How does a small protein hold on to a surface crowded with arginines? Their positive charges invite salt bridges, but their long, flexible side chains also offer carbon to pack against, and any polar group that gets buried must be repaid for the water it loses. The site here is such a surface, made of helices, strands and loops on a MerR family transcriptional regulator from Actinomycetes.

The target sequence is: MKSSSATMPIGDLAAMFGIAPHVLRHWEEMGLLAPERTSTGRRVYGPAEATRIVLIQISKEGGLSLEQTRQLLADAADRDARRELLRRHSEELRQRIAAAQAALDVVEHAAQCEAEDALACPQLRAKVTGRLPRGLSG

The starting binder, a helical miniprotein of 73 residues, is: PTRAQYVANMVAAAERGEADQELIEEILYDFDVLARKFYAGELPEEDKGLTLAGLRDLGRRVEQVVRDYLASQ

Here is the predicted structure of the unmutated complex.
Amino acid sequence: MKSSSATMPIGDLAAMFGIAPHVLRHWEEMGLLAPERTSTGRRVYGPAEATRIVLIQISKEGGLSLEQTRQLLADAADRDARRELLRRHSEELRQRIAAAQAALDVVEHAAQCEAEDALACPQLRAKVTGRLPRGLSG
Amino acid sequence: PTRAQYVANMVAAAERGEADQELIEEILYDFDVLARKFYAGELPEEDKGLTLAGLRDLGRRVEQVVRDYLASQ
């Protein structure tokens, strides 16, 4: 038997990373992990699976979905596909930043509006009017 | 081995008295996945030989090993 591979059961690995065992099984079902099984059928995890867990956690910190993470972790012979996925994700993040900034502007303006009624605030009314179906502007 | 074979092996181990909480949780998870895919017509090719009778028999055995384990706690 190869003596270079330490393995551990699902409960030990889950505790090591501070996650629930069902998360590890879900990631397996998503194709993110592929643990070996004992002859009994119990899942055992080696260093390669621990490395993949770290990579999954890093990807989640970057805002990637589990499906995007699966694509990054797949055999990466196609480096152009990996680069394009990350480029698209960067663009999505830029769009979310822009949207959050616009929302912040609305909230800050509303918080400083001196109108007694929020619907009397000119800037808020303009945003409401722009979202109404045609013919109902008022 | 297939998911169906792993469930069968784990159930057999539990029937031999090797049940612990972790084994029971793994049995329940893998059997649930197996059953859901069976009824959805989504079993992987390697499990396509599983019949409804086989699944129901496995389910009865799963239920029994879980009951026995809980009674022993």

All structures and binding effects here come from computation, not measurement. Each step makes replacements in the binder and is compared with the baseline, the best design so far.

Q: Suppose Met10→Gln were present in the first helix. Would the binder become a poorer one?

A: Yes, it is predicted to be poorer. Met10 packs on the target's Thr40 and Gly41, with a backbone hydrogen bond to Thr40. Glutamine keeps that bond and adds one to the Gly41 backbone, but gives up the Thr40 packing. The binder's Ala13 now touches Thr40, while its Tyr6 leaves Gly41. The new bond may not repay the lost packing in this setting.

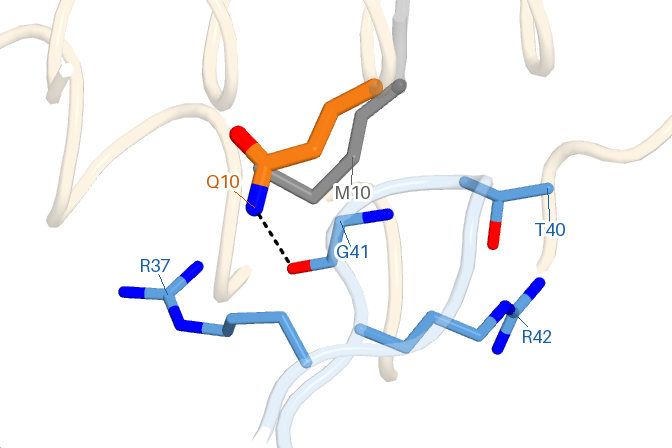
Met10→Gln near target Thr40 and Gly41, with the old side chain gray, the new one orange and target residues blue. Here and below, any dashes link polar atoms that lie close in one sampled model; a bond that most other predictions lack is treated as absent in the text.

Q: Could Tyr29→Phe, in the second helix, weaken the interaction with the target?

A: Unlikely; it is predicted to strengthen it. Tyrosine packs on the target's Arg25 and hydrogen-bonds to its backbone. Phenylalanine, lacking the hydroxyl, loses that bond but packs on both Arg25 and Glu29 of the target. The binder's Glu25 also gains a salt bridge to Arg25, and its Val33 packs on Glu29. The plain ring seems to let this helix settle better. This variant becomes the baseline.

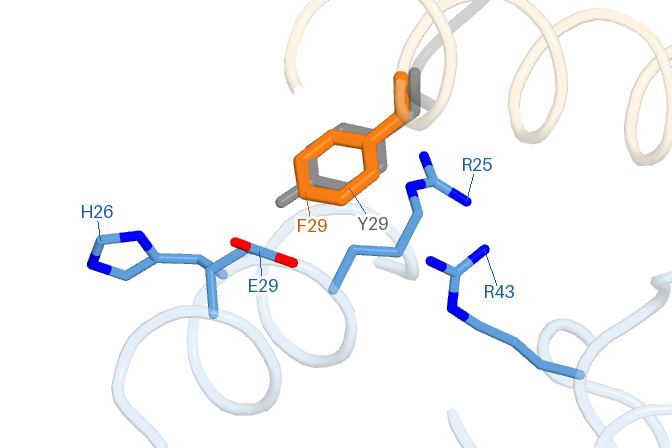
Tyr29→Phe beside target Arg25, His26 and Glu29.

Q: Would the Asn9→Asp variant outcompete the baseline for the target?

A: Plausibly not; the prediction has them evenly matched. Asn9, in the first helix, hydrogen-bonds to the backbone of target Ser39 and packs on Thr40. Aspartate only grazes them, and the binder's Met10 also loses its Thr40 packing. These loop contacts appear to count for little here. Asn9 stays.

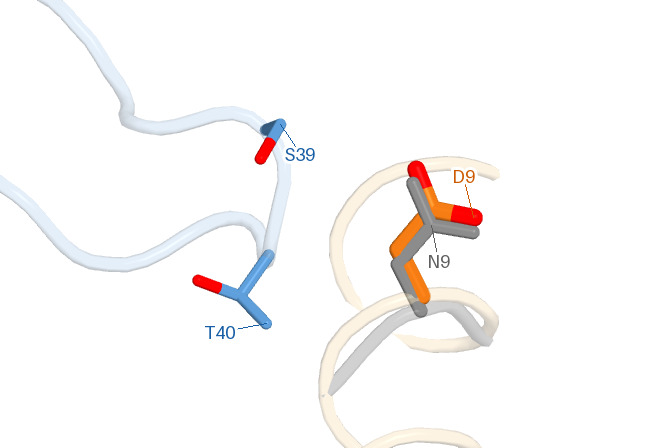
Asn9→Asp next to target Ser39 and Thr40.

Q: Do Asp20→Tyr and Glu25→Pro make the association less stable?

A: Yes, far less stable in the prediction, which finds no reliable binding arrangement. In the baseline, the loop residue Asp20 forms a salt bridge with target Arg42, and Glu25 forms one with target Arg25. Both charges vanish, and proline may also distort the second helix. Either replacement could be responsible.

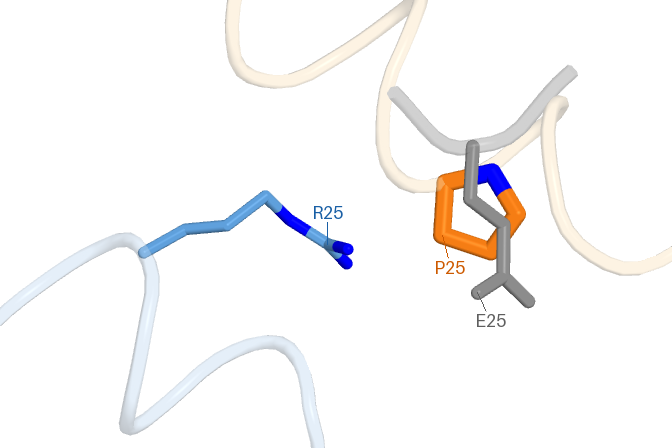
Glu25→Pro near target Arg25, with the variant laid onto the earlier design's pose.

Q: Suppose Glu18→Arg and Lys37→Arg were present. Would the binder be poorer?

A: Yes, poorer by prediction. Binder position 37 keeps its salt bridge to target Glu29, but loop position 18 loses a backbone hydrogen bond to Arg42. The binder's Glu26 gains a bridge to Arg42 and stops packing on Arg43, while Phe29 comes off Glu29. Positive charge at 18 may be unwelcome near Arg42, though the two effects are not separated.

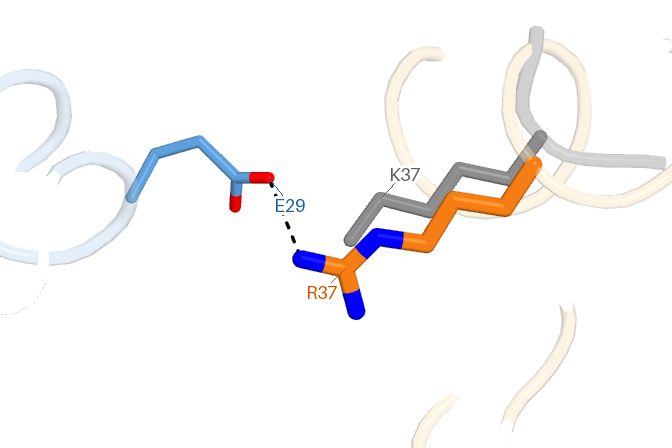
The binder's Lys37→Arg opposite target Glu29.

Q: Could Leu23→Phe and Glu25→Ala, both in the second helix, weaken the interaction?

A: Yes, they are predicted to weaken it greatly. Phenylalanine packs on target Arg42 as leucine does, but alanine cannot keep the salt bridge to target Arg25. In the first helix, Ala13 gains Thr40, Tyr6 loses Gly41, and Arg3 moves away from the target's like-charged Arg37 and Arg43. The missing bridge or the bulkier ring could explain the loss.

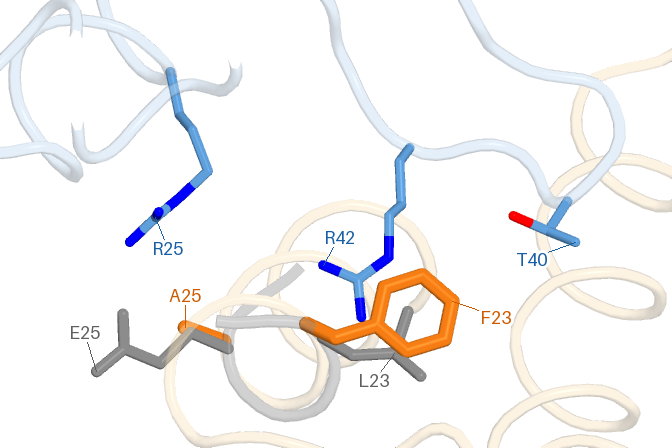
Leu23→Phe and Glu25→Ala with target Arg25, Thr40 and Arg42.

Q: Would a variant with Glu22→Leu and Asp30→Trp outcompete the baseline?

A: No, it is predicted to lose badly, and it cannot be placed confidently on the target. In the baseline's second helix, Glu22 packs on target Ile10 and pairs with Arg42, while Asp30 bridges the target's Arg37 and Arg43. Hydrophobic side chains probably leave these arginines short of partners.

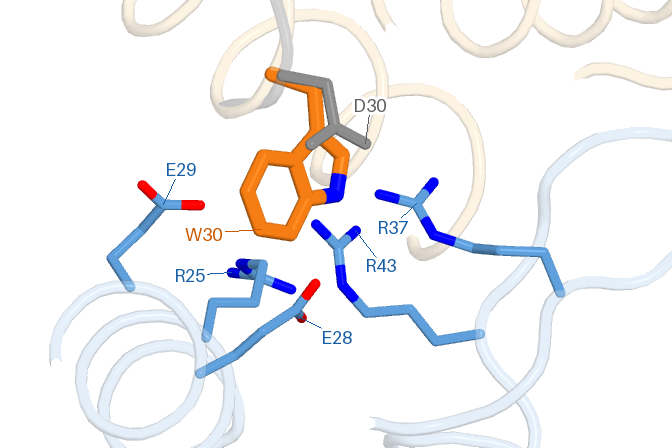
Asp30→Trp near target Arg37 and Arg43, with the variant overlaid on the earlier design's pose.

Q: Do Asn9→Tyr and Asp20→Glu make the association less stable?

A: Yes, the computed association is much less stable, with no trustworthy pose. Tyrosine may be too large where Asn9 meets the target's Ser39 and Thr40. Glutamate keeps the charge of Asp20, but its extra carbon may misalign the bridge to Arg42. This step cannot tell the two apart.

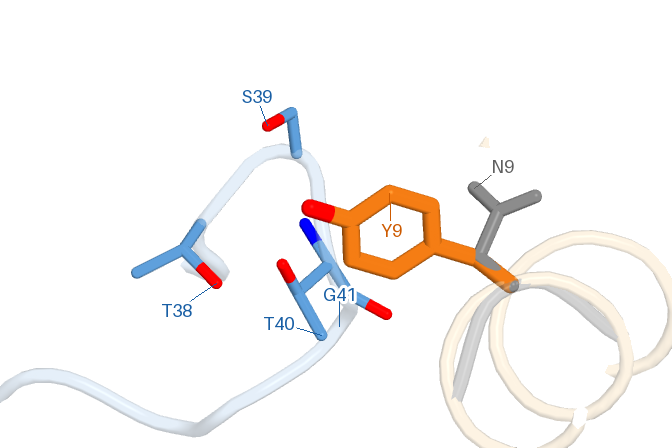
Asn9→Tyr by target Ser39 and Thr40, with the variant laid onto the earlier design's pose.

Q: Suppose Arg3→Lys and Glu22→Arg were present. Would the binder be poorer?

A: Yes, far poorer in the model, which settles on no convincing complex. The baseline's Arg3, in the first helix, bridges to target Glu29, as lysine could in principle. Position 22, however, reverses its charge beside its partner Arg42. Repulsion there is the likelier cause, though it is not tested alone.

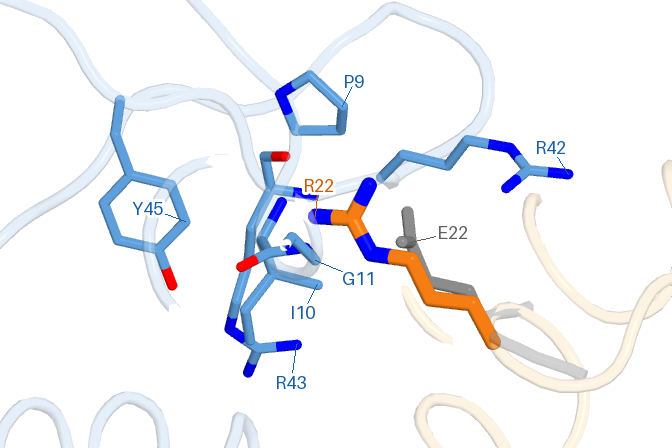
Glu22→Arg near target Ile10 and Arg42, with the variant overlaid on the earlier design's pose.

Q: Could Tyr6→Gln and Lys37→Arg weaken the interaction?

A: Yes, a weaker interaction is predicted. Tyr6 packs on the target's Arg37 and Gly41, whereas glutamine reaches only Arg37. The binder's Asn9 loses Ser39 and Thr40, and Met10 stops packing on Thr40. Since binder position 37 keeps its bridge to Glu29, the trouble may lie in the first helix's looser fit.

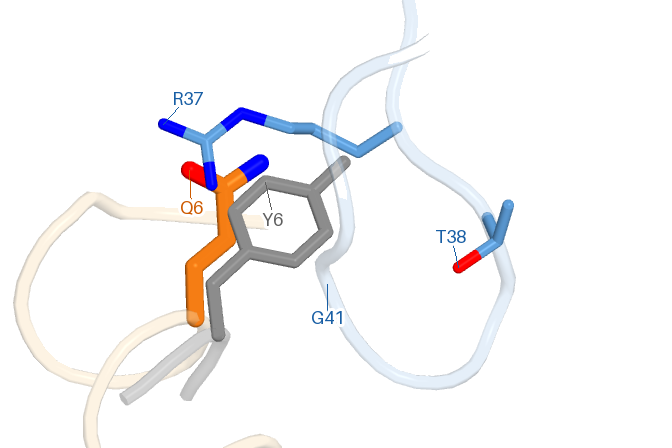
Tyr6→Gln against target Arg37 and Gly41.

Q: Would Met10→Gln, now made alongside Phe29, outcompete the baseline?

A: No, it is predicted to lose by a wide margin. Glutamine again trades packing on target Thr40 for a hydrogen bond to the Gly41 backbone, while the binder's Ala13 gains Thr40 and Tyr6 loses Gly41. These are the same changes as before, so they do not explain the larger penalty.

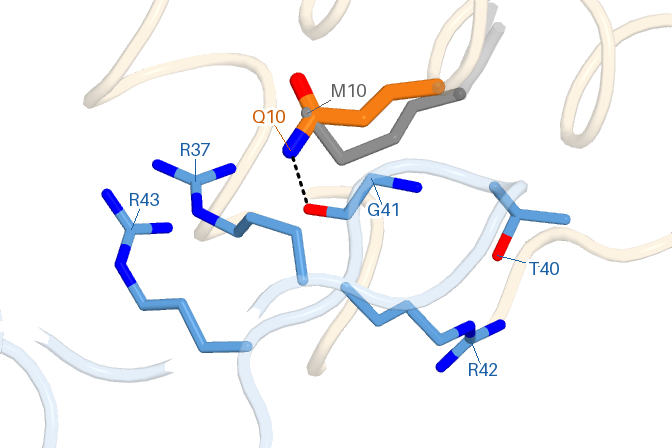
Met10→Gln near target Thr40, Gly41 and Arg42.

Q: Do Tyr6→Phe and Glu22→Leu make the association less stable?

A: Yes, the modelled stability falls sharply. Phenylalanine preserves the packing on target Arg37 and Gly41. Leucine loses both Ile10 and the bridge to Arg42, merely brushing the target's Gly11 and Pro21. The binder shifts, its Glu18 releasing Arg42 and its Glu26 no longer packing on Arg43. This points toward position 22, without proving it.

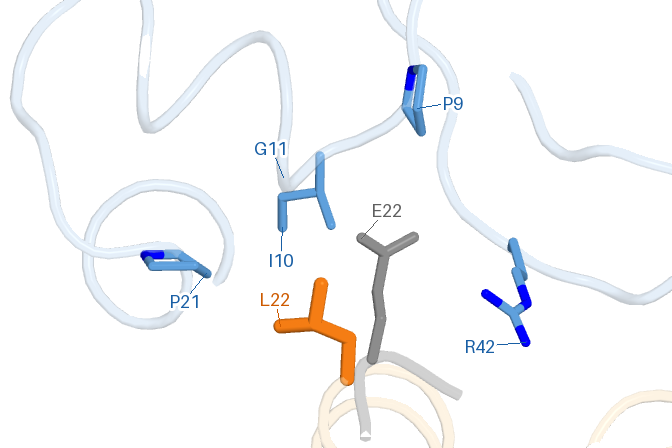
Glu22→Leu among target Ile10, Gly11, Pro21 and Arg42.

Q: Suppose Glu26→Asp and Gln64→Arg were present. Would the binder be poorer?

A: No, it is predicted to be better. Glu26, in the second helix, engages target Arg43 through packing, a salt bridge and a hydrogen bond to its backbone. The shorter aspartate instead forms salt bridges with both Arg25 and Arg43. The binder's Asn9 stops packing on Thr40. Position 64, in the third helix, has no steady target contact before or after, so the double bridge is a tempting explanation, but neither replacement is isolated. Both enter the baseline.

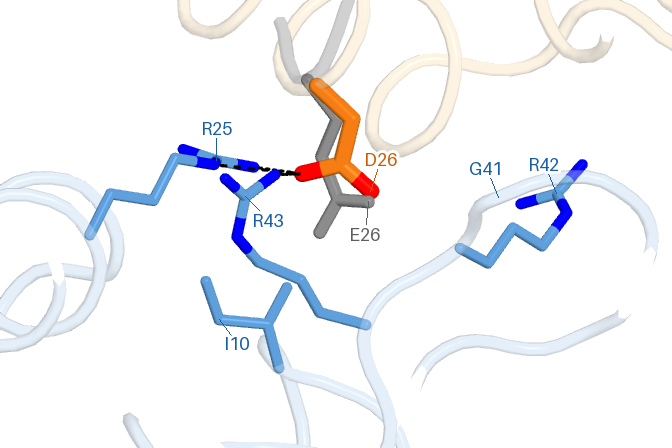
Glu26→Asp between target Arg25 and Arg43.

Q: Could Asp30→Gly weaken the interaction?

A: Yes, it is expected to weaken it severely, and no dependable pose remains. This single replacement removes the salt bridges to the target's Arg37 and Arg43, and glycine also tends to loosen a helix. Together with the earlier tryptophan variant, it suggests that the carboxylate here is an anchor.

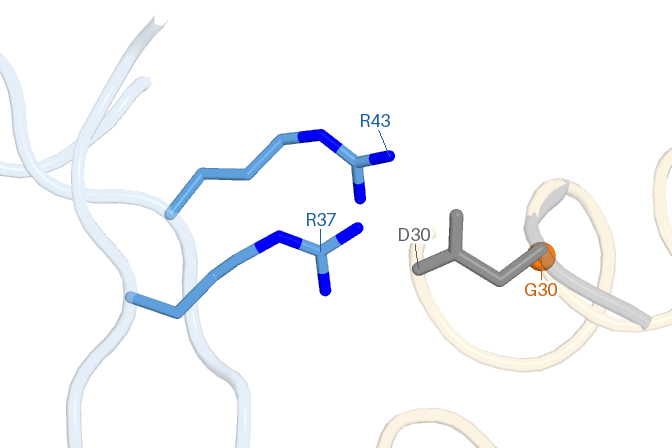
Asp30→Gly near target Arg37 and Arg43, with the variant laid onto the earlier design's pose.

Q: Would a variant with Thr2→Ala and Tyr6→Ala outcompete the baseline?

A: Plausibly not; they are computed to be about level. Position 2 makes no lasting target contact either way. Ala6 still packs on target Arg37 but loses Gly41, while the binder's Pro1 gains Arg37 and Asn9 regains Thr40. The ring appears dispensable here, perhaps because these contacts compensate. The baseline is unchanged.

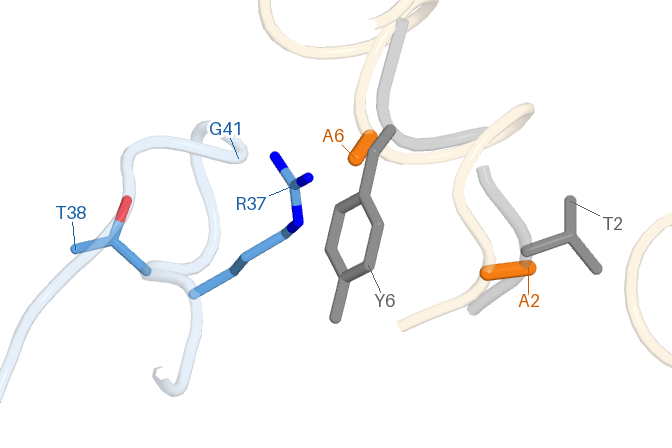
Tyr6→Ala and Thr2→Ala with target Arg37, Thr38 and Gly41.

Q: Do Leu23→Trp and Asp26→Asn make the association less stable?

A: Yes, far less stable by prediction, with no credible docking. Tryptophan adds bulk where Leu23 rests on target Arg42, and asparagine removes the charge that pairs with Arg25 and Arg43. Crowding, lost attraction or both may be at work.

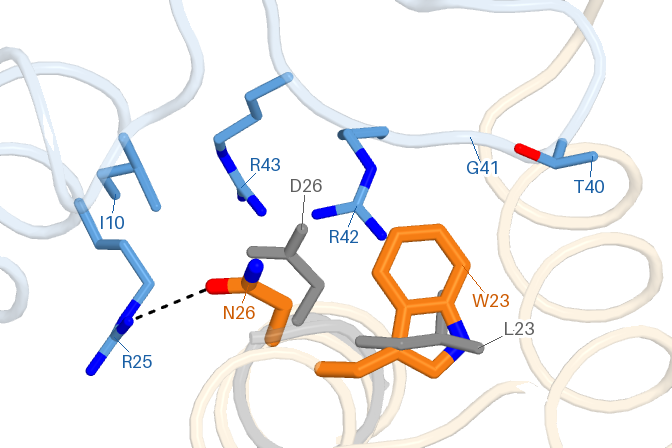
Asp26→Asn and Leu23→Trp near target Arg25, Arg42 and Arg43, with the variant overlaid on the earlier design's pose.

Q: Suppose Lys37→Arg were present on its own. Would the binder be poorer?

A: No, it is predicted to be about as good as before. Either side chain carries a positive charge from the second helix to target Glu29. This hints that the earlier losses involving this replacement came from Glu18→Arg and Tyr6→Gln, although the baseline has since changed. Lys37 stays.

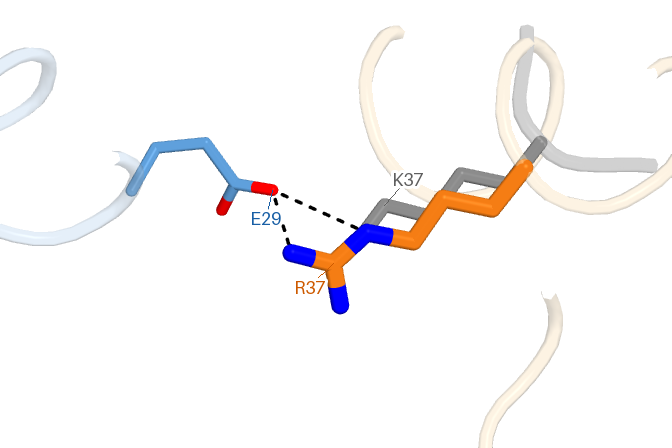
The binder's Lys37→Arg beside target Glu29.

Q: Could Met10→Gln weaken the interaction, now that the binder also carries Asp26 and Arg64?

A: Unlikely; the predicted strength stays similar. Glutamine once more swaps packing on target Thr40 for a hydrogen bond to the Gly41 backbone. This time the binder's Tyr6 keeps Gly41 and Asn9 regains Thr40, which may offset the cost. The same replacement thus fares differently in different backgrounds. Met10 is retained.

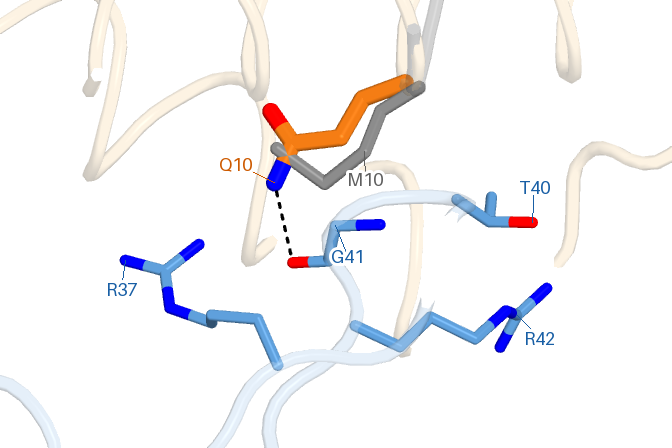
Met10→Gln beside target Thr40 and Gly41.

The best design carries Tyr29→Phe, Glu26→Asp and Gln64→Arg. It is predicted to bind better than the starting design, and its interface is modelled with confidence.

Its sequence is: PTRAQYVANMVAAAERGEADQELIEDILFDFDVLARKFYAGELPEEDKGLTLAGLRDLGRRVERVVRDYLASQ

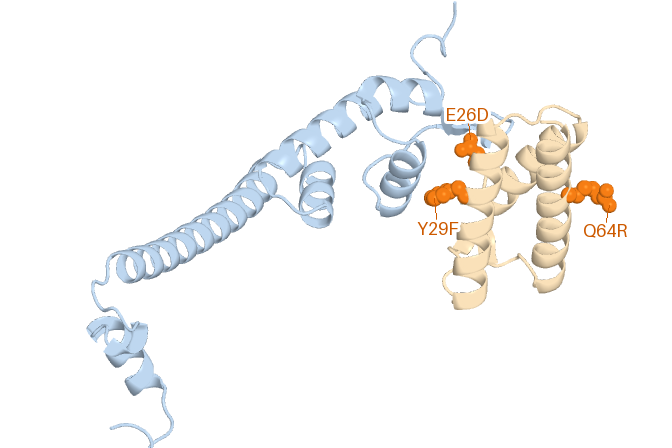
The whole final complex, with the target pale blue, the binder pale orange and side chains that differ from the start as orange spheres.

The predictions favor a binder that meets the target's arginines with well-placed acids. Asp30, bridging the target's Arg37 and Arg43, has the clearest support. Asp26 pairs with Arg25 and Arg43, Glu25 with Arg25, and Asp20 with Arg42, while Glu22 lies against Ile10. These acids also look worth keeping, though each is changed only alongside another replacement. The target's Glu29 takes positive partners: Arg3, and either lysine or arginine at binder position 37.

Around these charges, the predictions favor close nonpolar packing, with phenylalanine at binder position 29 against target Arg25 and Glu29, and leucine at 23 against Arg42. Methionine is the safer choice at 10, by the Thr40 and Gly41 loop, while alanine at 6 and aspartate at 9 are tolerated where tried. They argue against removing or reversing the acidic charges and, more tentatively, against large rings at 9 or 23 and proline in the second helix.